Client: A lysine on the target's first strand sits between two acidic side chains of my antibody Fv. The target is the anti-sigma F factor antagonist from Clostridia.

Target: MVTVKIKNDNLIIKVFGELDLVVAKEFRETVDKILMDKPVKNLILDLSQVSFIDSSGLGALLGRYKLVQQKGGKMSIFGANPQVFRILDLSGVRKIIPVFQTEDLELEKRRANQ

Starting Fv: VH: QVQLQESGAEVMKPGASVKISCKATGYTITDYDMEWVKQRPGHGLEWIGEIDPKDGEEYYNEKFKGKATFTADTSSNTAYMQLSSLTSEDSAVYYCARFPPDGGYWGQGTTLTVSS VL: DIELTQSPATLSVTPGDSVSLSCRASQSVFKNLHWYQQKSHESPRLLIKYASTLESGIPSRFSGSGSGTDFTLSINSVETEDFGMYFCQQQHIQPITFGGGTKLEIK

In silico complex, binder last:
């Protein structure tokens, strides 16, 4: 399940449960529509309520990274638990998308505006 | 038991400011966002915005930017909403609330009357 | 902003009737739709979260269905304590929005 907050030019997306085939579709459709309709360019992804990510989820993350880059924005990930963090690390996602702890969310918003 | 206790009814003059409090018991306010909702007869429920008391981040419905300001005092476990430059359009019942996934808890409501 | 349109505006029924209340969203909210009851002079009470999940302590005569843009709250065999206002709420994209409400009243 996906919820959206917008502040300044940041799209802040929170994901709940497993980032699987169903939730990956919700995430893709939600992000793509907002990037088309609103003057936002940065994507801040909160995974603090995510228990697991599969290949569909990883593909959706990487696909949205590409779209955000094409708009000249930045994408970042926050709050991954140890299991999800290992999945992001082993899949190579951490090499291209910054992953931060939850307490760093405000600092990342400032970086995204520079 | 989670409870949200709001401050009492207010009667104010146009142009004044008011600060409504919302004291949480049964949980620590830094664990969840606090929502603010306006209700007028004939206008239903309107979301004013929210505060994350952990980091102080505020999110506003565009309709209420410049009208409402949120704060939180973690030491007293209390959230606040200030309404400025009051007009008769601000006369309403105001709720603090916690939305899903972790329950649907609402304060008892604070009636604000702005007399012209 | 996501607009929620509730219909009908008013339902007049006799206790024991079964009813359905409609909520339509102007764009998909997936399952991020909640239902509340509000009686006179009371705060809203959460009935159904995420389209179909019954909140703890809510009678099983209440049920919710739908996803995307079309949602239904059903009350099987209305009881006298069920009369009041019913609101839907979307929590998918801020600003969080509510429907205009359906008044359930005694015939």
């Amino acid at each position: 399940m996906v919820t959206v907050k917008i502040k300044n030019d940041n799209l802040i997306i929170k994901v709940f449960g497993e980032l699987d085939l169903v939730v990956a579709k919700e995430f893709r459709e939600t992000v793509d529509k907002i990037l088309m309709d609103k003057p936002v360019k940065n994507l801040i992804l909160d995974l603090s309520q995510v228990s697991f990510i599969d290949s569909s989820g990883l593909g959706a993350l990487l696909g949205r990274y590409k779209l955000v880059q094409q708009k000249g924005g930045k994408m970042s990930i926050f709050g991954a638990n140890p299991q999800v963090f290992r999945i992001l690390d082993l899949s190579g996602v951490r090499k291209i998308i910054p992953v931060f702890q939850t307490e760093d969310l405000e600092l990342e918003k400032r970086r995204a505006n520079q | 038991q989670v409870q949200l206790q709001e401050s009492g009814a207010e009667v104010m003059k146009p142009g004044a400011s008011v600060k409504i409090s919302c004291k949480a018991t049964g949980y620590t306010i830094t664990d969840y966002d606090m929502e603010w909702v306006k209700q007028r007869p004939g206008h239903g429920l309107e979301w004013i915005g929210e505060i994350d008391p952990k980091d102080g981040e505020e999110y506003y419905n565009e309709k209420f930017k410049g009208k409402a300001t949120f704060t939180a005092d973690t030491s007293s476990n209390t959230a606040y909403m200030q309404l400025s430059s009051l007009t008769s359009e601000d006369s309403a019942v105001y709720y603090c609330a916690r939305f899903p996934p972790d329950g649907g808890y609402w304060g008892q409501g604070t009636t604000l009357t702005v007399s012209s | 902003d996501i607009e929620l349109t509730q219909s009908p505006a008013t339902l007049s029924v006799t206790p024991g009737d079964s009813v359905s209340l409609s909520c339509r969203a102007s764009q998909s909210v997936f399952k991020n739709l909640h239902w509340y009851q509000q009686k006179s002079h009371e705060s809203p009470r959460l009935l159904i979260k995420y389209a179909s999940t019954l909140e703890s302590g809510i009678p099983s005569r209440f049920s919710g269905s739908g996803s995307g843009t079309d949602f239904t709250l059903s009350i099987n065999s209305v009881e006298t304590e069920d009369f009041g206002m019913y609101f839907c709420q979307q929590q998918h994209i801020q600003p969080i929005t509510f429907g205009g409400g359906t008044k359930l009243e005694i015939k």

What holds them together?

Consultant: Every structure and binding effect here is a computed prediction rather than a measurement. Numbering is sequential along each chain, with H: and L: marking the heavy and light chains and target residues unprefixed.

That lysine, K5, forms salt bridges with H:D33 and H:E50. Nearby, H:E57 pairs with K7, and H:Y59 lies across K5, K7 and I12. In CDR-L3, L:H92 and L:Q94 make backbone hydrogen bonds with V4.

Client: What happens with H:Y59K, L:N32T and L:Q94K?

Consultant: The modelled interaction gets much weaker, and no reliable pose emerges. Two new lysines near K5 may repel it, and the tyrosine's packing surface is gone. The starting design remains the parent, the best so far, on which each step builds.

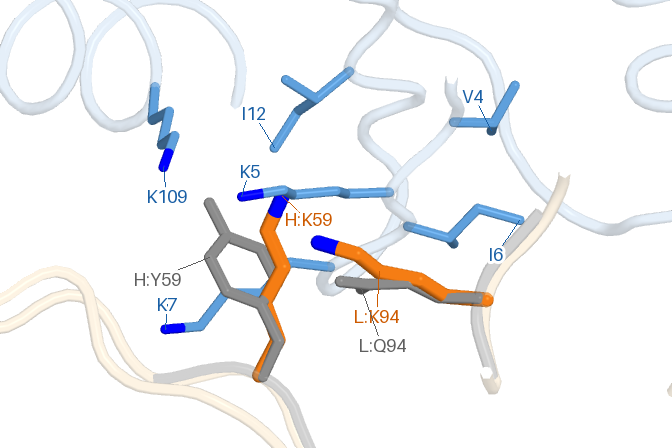
H:Y59K and L:Q94K laid onto the parent's pose near V4, K5 and K7, with old side chains gray, new ones orange and target residues blue. In every panel, a dashed line is a polar contact in that particular model; the text goes by what most predictions agree on, which may be fewer bonds.

Client: And H:P101E with L:H92K?

Consultant: This pair strengthens the modelled interaction and gives a new parent. L:K92 keeps the histidine's hydrogen bonds to V2, V4 and T30 and adds a salt bridge to E26 on the helix. In CDR-H3, H:E101 rests against F16, which proline only grazes. Either mutation could contribute.

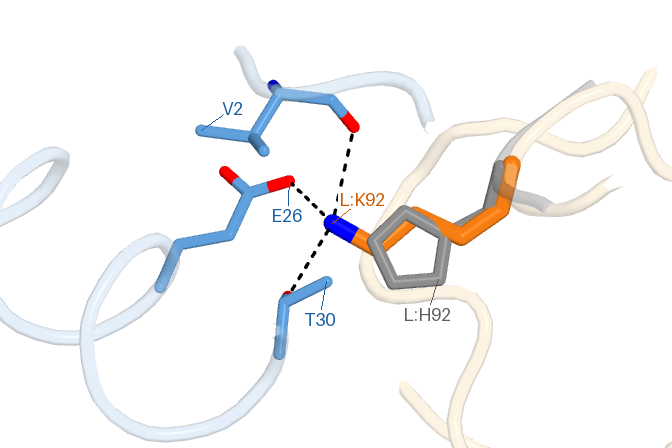
L:H92K beside V2, E26 and T30.

Client: What about H:D33N with H:E101Y?

Consultant: The modelled interaction gets weaker. Neutral H:N33 loses the salt bridge to K5, while H:Y101 meets F16 as glutamate does, adding no partner. Neither mutation is kept.

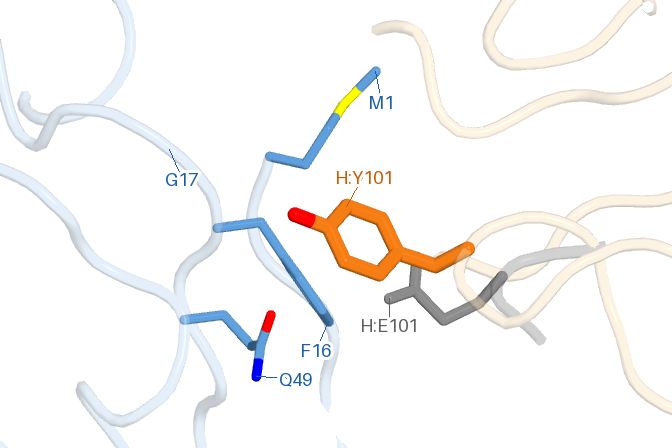
H:E101Y near M1, F16 and Q49.

Client: How do H:Y59T and L:F30Y fare?

Consultant: They leave the modelled interaction far weaker. In CDR-L1, L:Y30 stays against E26 and gains a hydrogen bond to E29, but little H:T59 only brushes K7. Losing the ring across K5, K7 and I12 is the likelier cost.

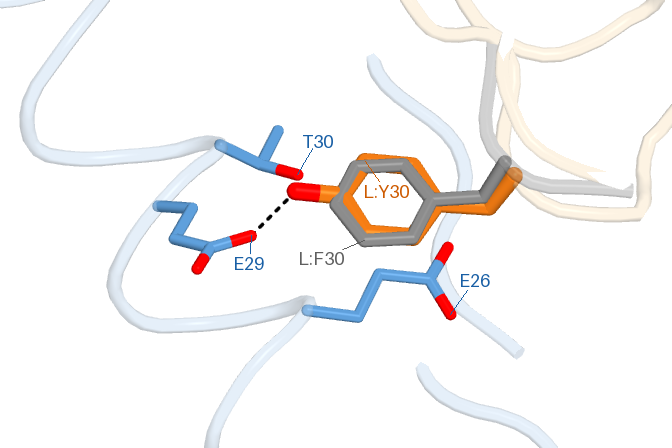
L:F30Y beside E26, E29 and T30.

Client: Suppose L:F30Y comes with H:E50D and H:D55G?

Consultant: The result is a weaker modelled interaction, so the parent stands. The E29 hydrogen bond appears again, but the shorter H:D50 no longer reaches K5, H:G55 loses most contact with E106, and H:E57 lets go of K7. H:D52 gains a bridge to K109, though close to the like charge of E106, which H:K54 now touches. Apparently these gains don't repay the lost bridges.

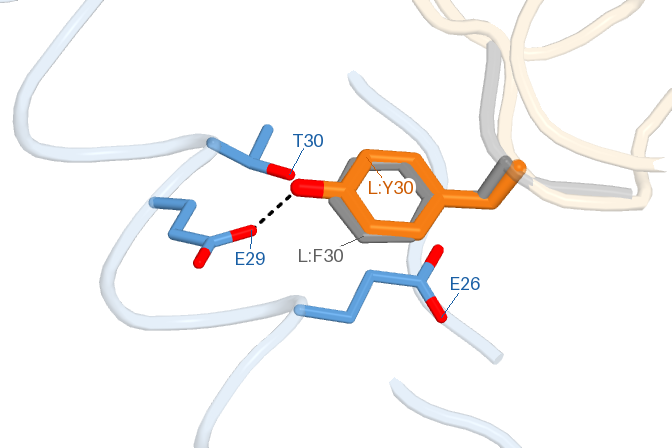
L:F30Y with helix residues E26, E29 and T30.

Client: What do H:E101M and L:K92V do?

Consultant: They weaken the modelled interaction sharply. Methionine spreads over M1, T3 and F16, and CDR-H2 gains contacts too. However, L:V92 keeps only the backbone bond to V4, losing V2, E26 and T30. Extra packing elsewhere seems a poor substitute for a residue linking strand and helix.

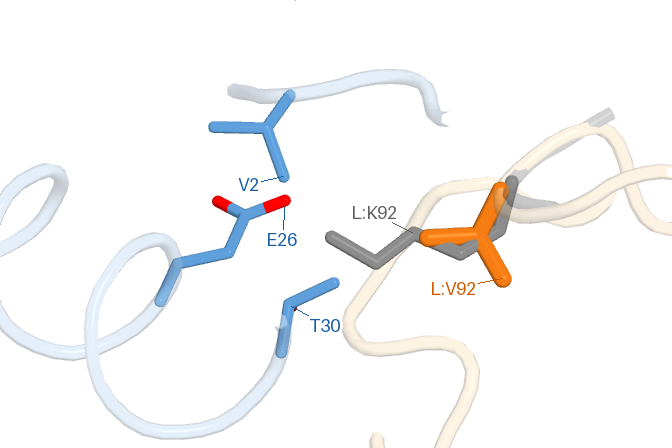
L:K92V near V2, E26 and T30.

Client: And the step with H:D52V, L:F30Y and L:Q91E?

Consultant: The modelled interaction gets stronger, and all three mutations enter the parent. The hydroxyl of L:Y30 suits the carboxylate of E29, forming a hydrogen bond while the ring stays on E26. H:V52 just grazes K5, and L:E91, like the glutamine, hardly meets T3. The new bond plausibly helps, but it also appears in two losing variants, and nothing isolates it.

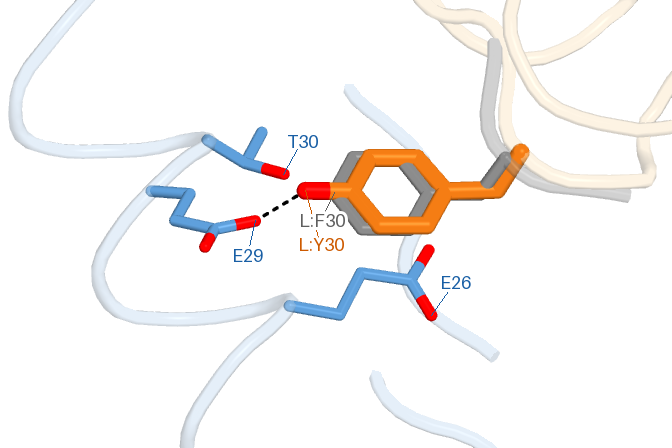
L:F30Y alongside E26, E29 and T30.

Client: From there, what about H:E101L and L:Y30K?

Consultant: That weakens the modelled interaction. In this parent H:E101 also forms a salt bridge with K14, whereas leucine retains only F16. L:K30 touches E26 but loses the E29 bond, and L:K92 packs less against T30. Both lost polar contacts may matter.

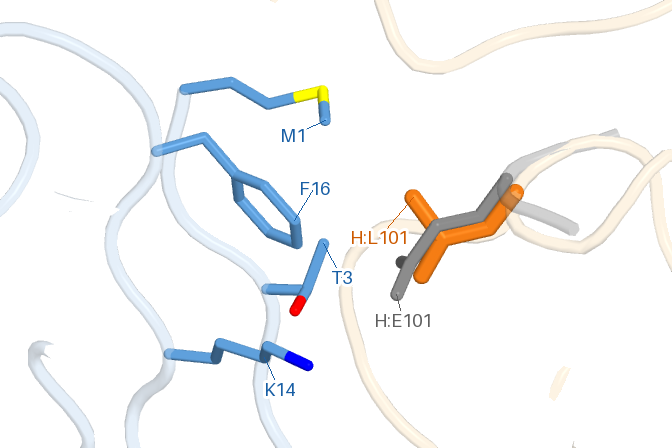
H:E101L among M1, T3, K14 and F16.

Client: How about H:Y59I, L:Q27Y and L:K92S?

Consultant: The modelled interaction is much weaker, with no dependable pose. Serine is presumably too short to replace lysine at E26, and lacks its charge, while isoleucine cannot copy the flat ring of H:Y59. What becomes of L:Q27's contact with K33 is unclear.

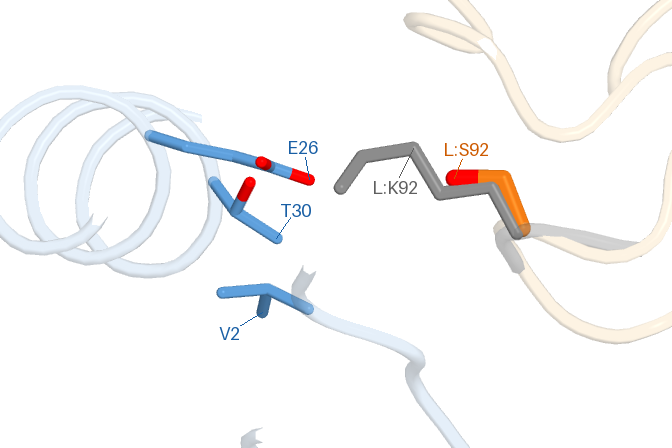
L:K92S laid onto the parent's pose near V2, E26 and T30.

Client: And H:E58I with L:K92Y?

Consultant: A large weakening of the modelled interaction follows, in a different pose. L:Y92 lies against V4 and I6 and bonds to the I6 backbone, abandoning V2, E26 and T30. H:I58 loses the backbone hydrogen bond to K7. The bulky ring may not fit where lysine does.

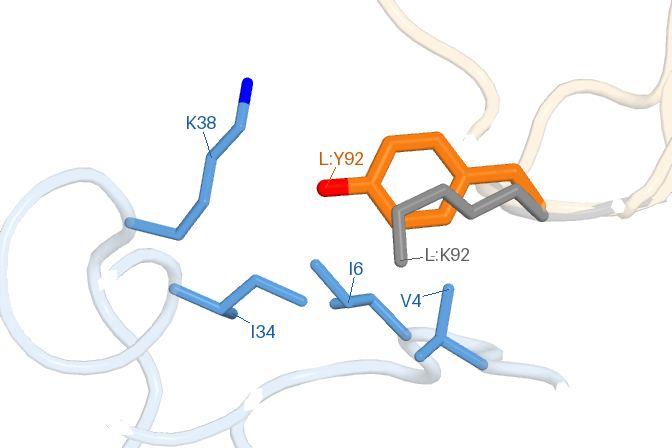
L:K92Y near V4, I6 and I34, with the parent laid onto the new pose.

Client: What comes of H:E50Y, H:E57K and L:Q27Y?

Consultant: The modelled interaction gets far weaker, and the pose shifts. The mutated glutamates' bridges to K5 and K7 vanish: H:Y50 bonds to the I6 backbone, and H:K57 merely skims N8. L:Y27 still meets K33. Other contacts rearrange, but removing acids opposite lysines is the likeliest cause.

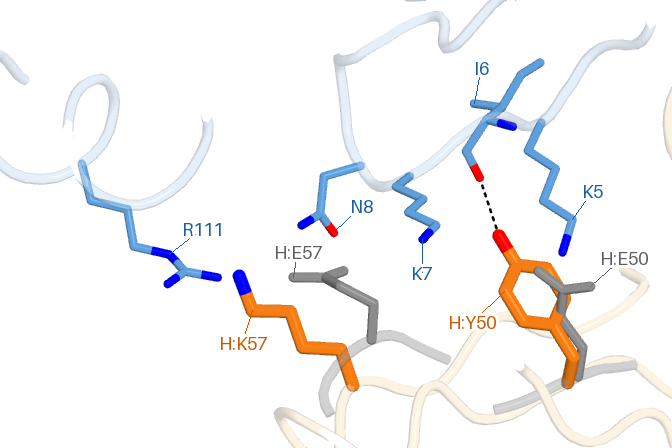
H:E57K and H:E50Y near K5, I6, K7 and N8, with the parent laid onto the new pose.

Client: What about H:E101N, L:K92I and L:Q94D?

Consultant: Together they greatly weaken the modelled interaction. The Fv sits differently, with L:I92 bonding to the I6 backbone and L:D94 trading its V4 bond for a salt bridge to K7. H:N101 leaves K14 and F16. The new charge pair apparently cannot make up for the displaced loop and lost hold on the helix.

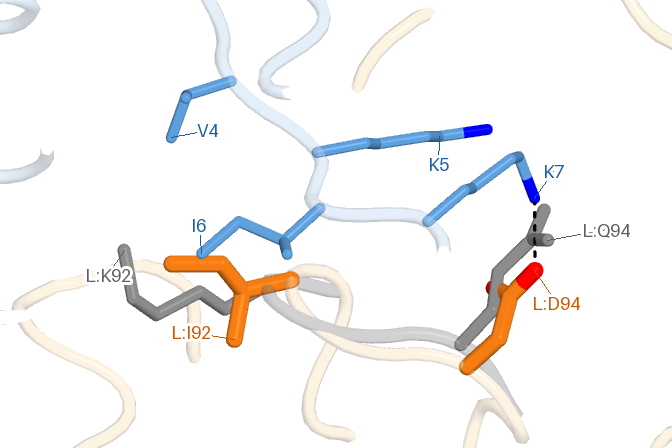
L:K92I and L:Q94D along V4 to K7, with the parent laid onto the new pose.

Client: And H:D33L with L:Y30H?

Consultant: Here the modelled interaction is much weaker, and the pose is uncertain. Leucine would put a greasy group beside the charge of K5, and histidine may not reach E29 as tyrosine does, but both are inferences from the parent.

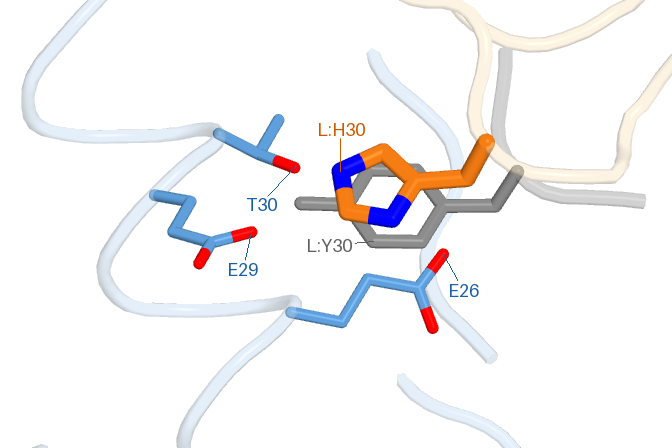
L:Y30H near E26, E29 and T30.

Client: How do L:Y30K and L:Q94Y turn out?

Consultant: The modelled interaction weakens steeply, leaving no trustworthy pose. The tyrosine that bonds to E29 is gone, and a ring replacing L:Q94 might crowd the backbone pairing with V4.

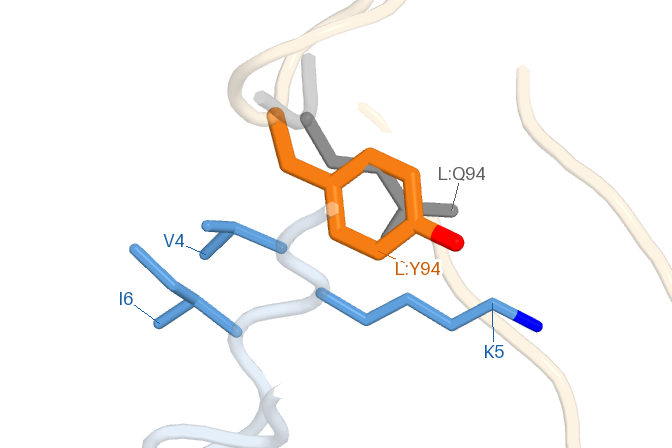
L:Q94Y laid onto the parent's pose beside V4, K5 and I6.

Client: What about H:D33G and H:E57D?

Consultant: The modelled interaction is essentially unchanged, and the parent stays. Glycine gives up a bridge to K5, while H:D57 pairs with K109 instead of K7. The contacts don't explain why this costs so little, but H:D33 appears dispensable in this combination.

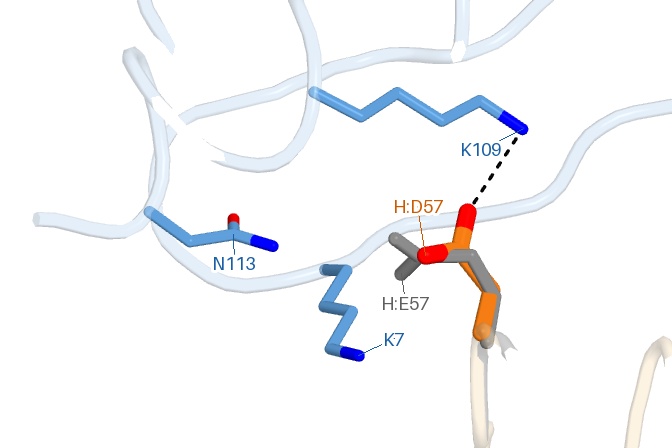
H:E57D near K7, K109 and N113.

Client: And H:E58W, L:Y30R and L:I93M?

Consultant: They make the modelled interaction far weaker. In the parent these positions meet K7, the E26 and E29 pair, and V4, respectively. Without a reliable new pose, the contacts can't show which mutation does the damage.

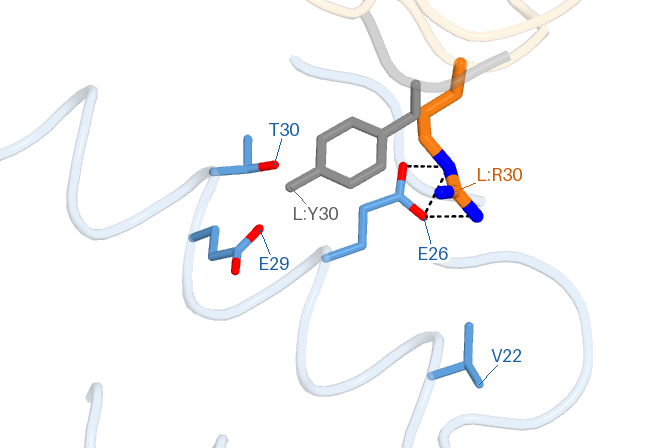
L:Y30R near V22, E26, E29 and T30.

Client: Which design comes out best overall?

Consultant: The parent carrying H:D52V, H:P101E, L:F30Y, L:Q91E and L:H92K. Its modelled interaction is far stronger than the starting design's, with a confidently predicted interface.

Final Fv: VH: QVQLQESGAEVMKPGASVKISCKATGYTITDYDMEWVKQRPGHGLEWIGEIVPKDGEEYYNEKFKGKATFTADTSSNTAYMQLSSLTSEDSAVYYCARFPEDGGYWGQGTTLTVSS VL: DIELTQSPATLSVTPGDSVSLSCRASQSVYKNLHWYQQKSHESPRLLIKYASTLESGIPSRFSGSGSGTDFTLSINSVETEDFGMYFCQQEKIQPITFGGGTKLEIK

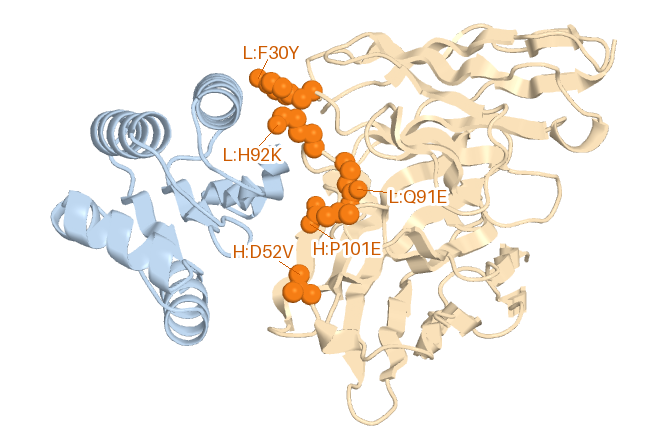
The whole final complex, with the target pale blue, the binder pale orange and side chains that differ from the start as orange spheres.

Client: So what does this target want from a binder?

Consultant: The predictions favor CDR-L3 pairing its backbone with V4 through L:K92 and L:Q94, with the long, positive L:K92 also reaching E26 on the helix. They favor tyrosines on either side: L:Y30 for E26 and E29, and H:Y59 across K5, K7 and I12. The target's lysines suit acids: H:E50 at K5, H:E57 at K7 and H:E101 at K14, with some latitude at H:D33 and in the length of H:E57.

They disfavor positive charges near K5 and K7, uncharged replacements for L:K92, basic replacements for L:Y30, and losing the H:Y59 ring. Every step combines mutations, so each single-position preference remains an inference.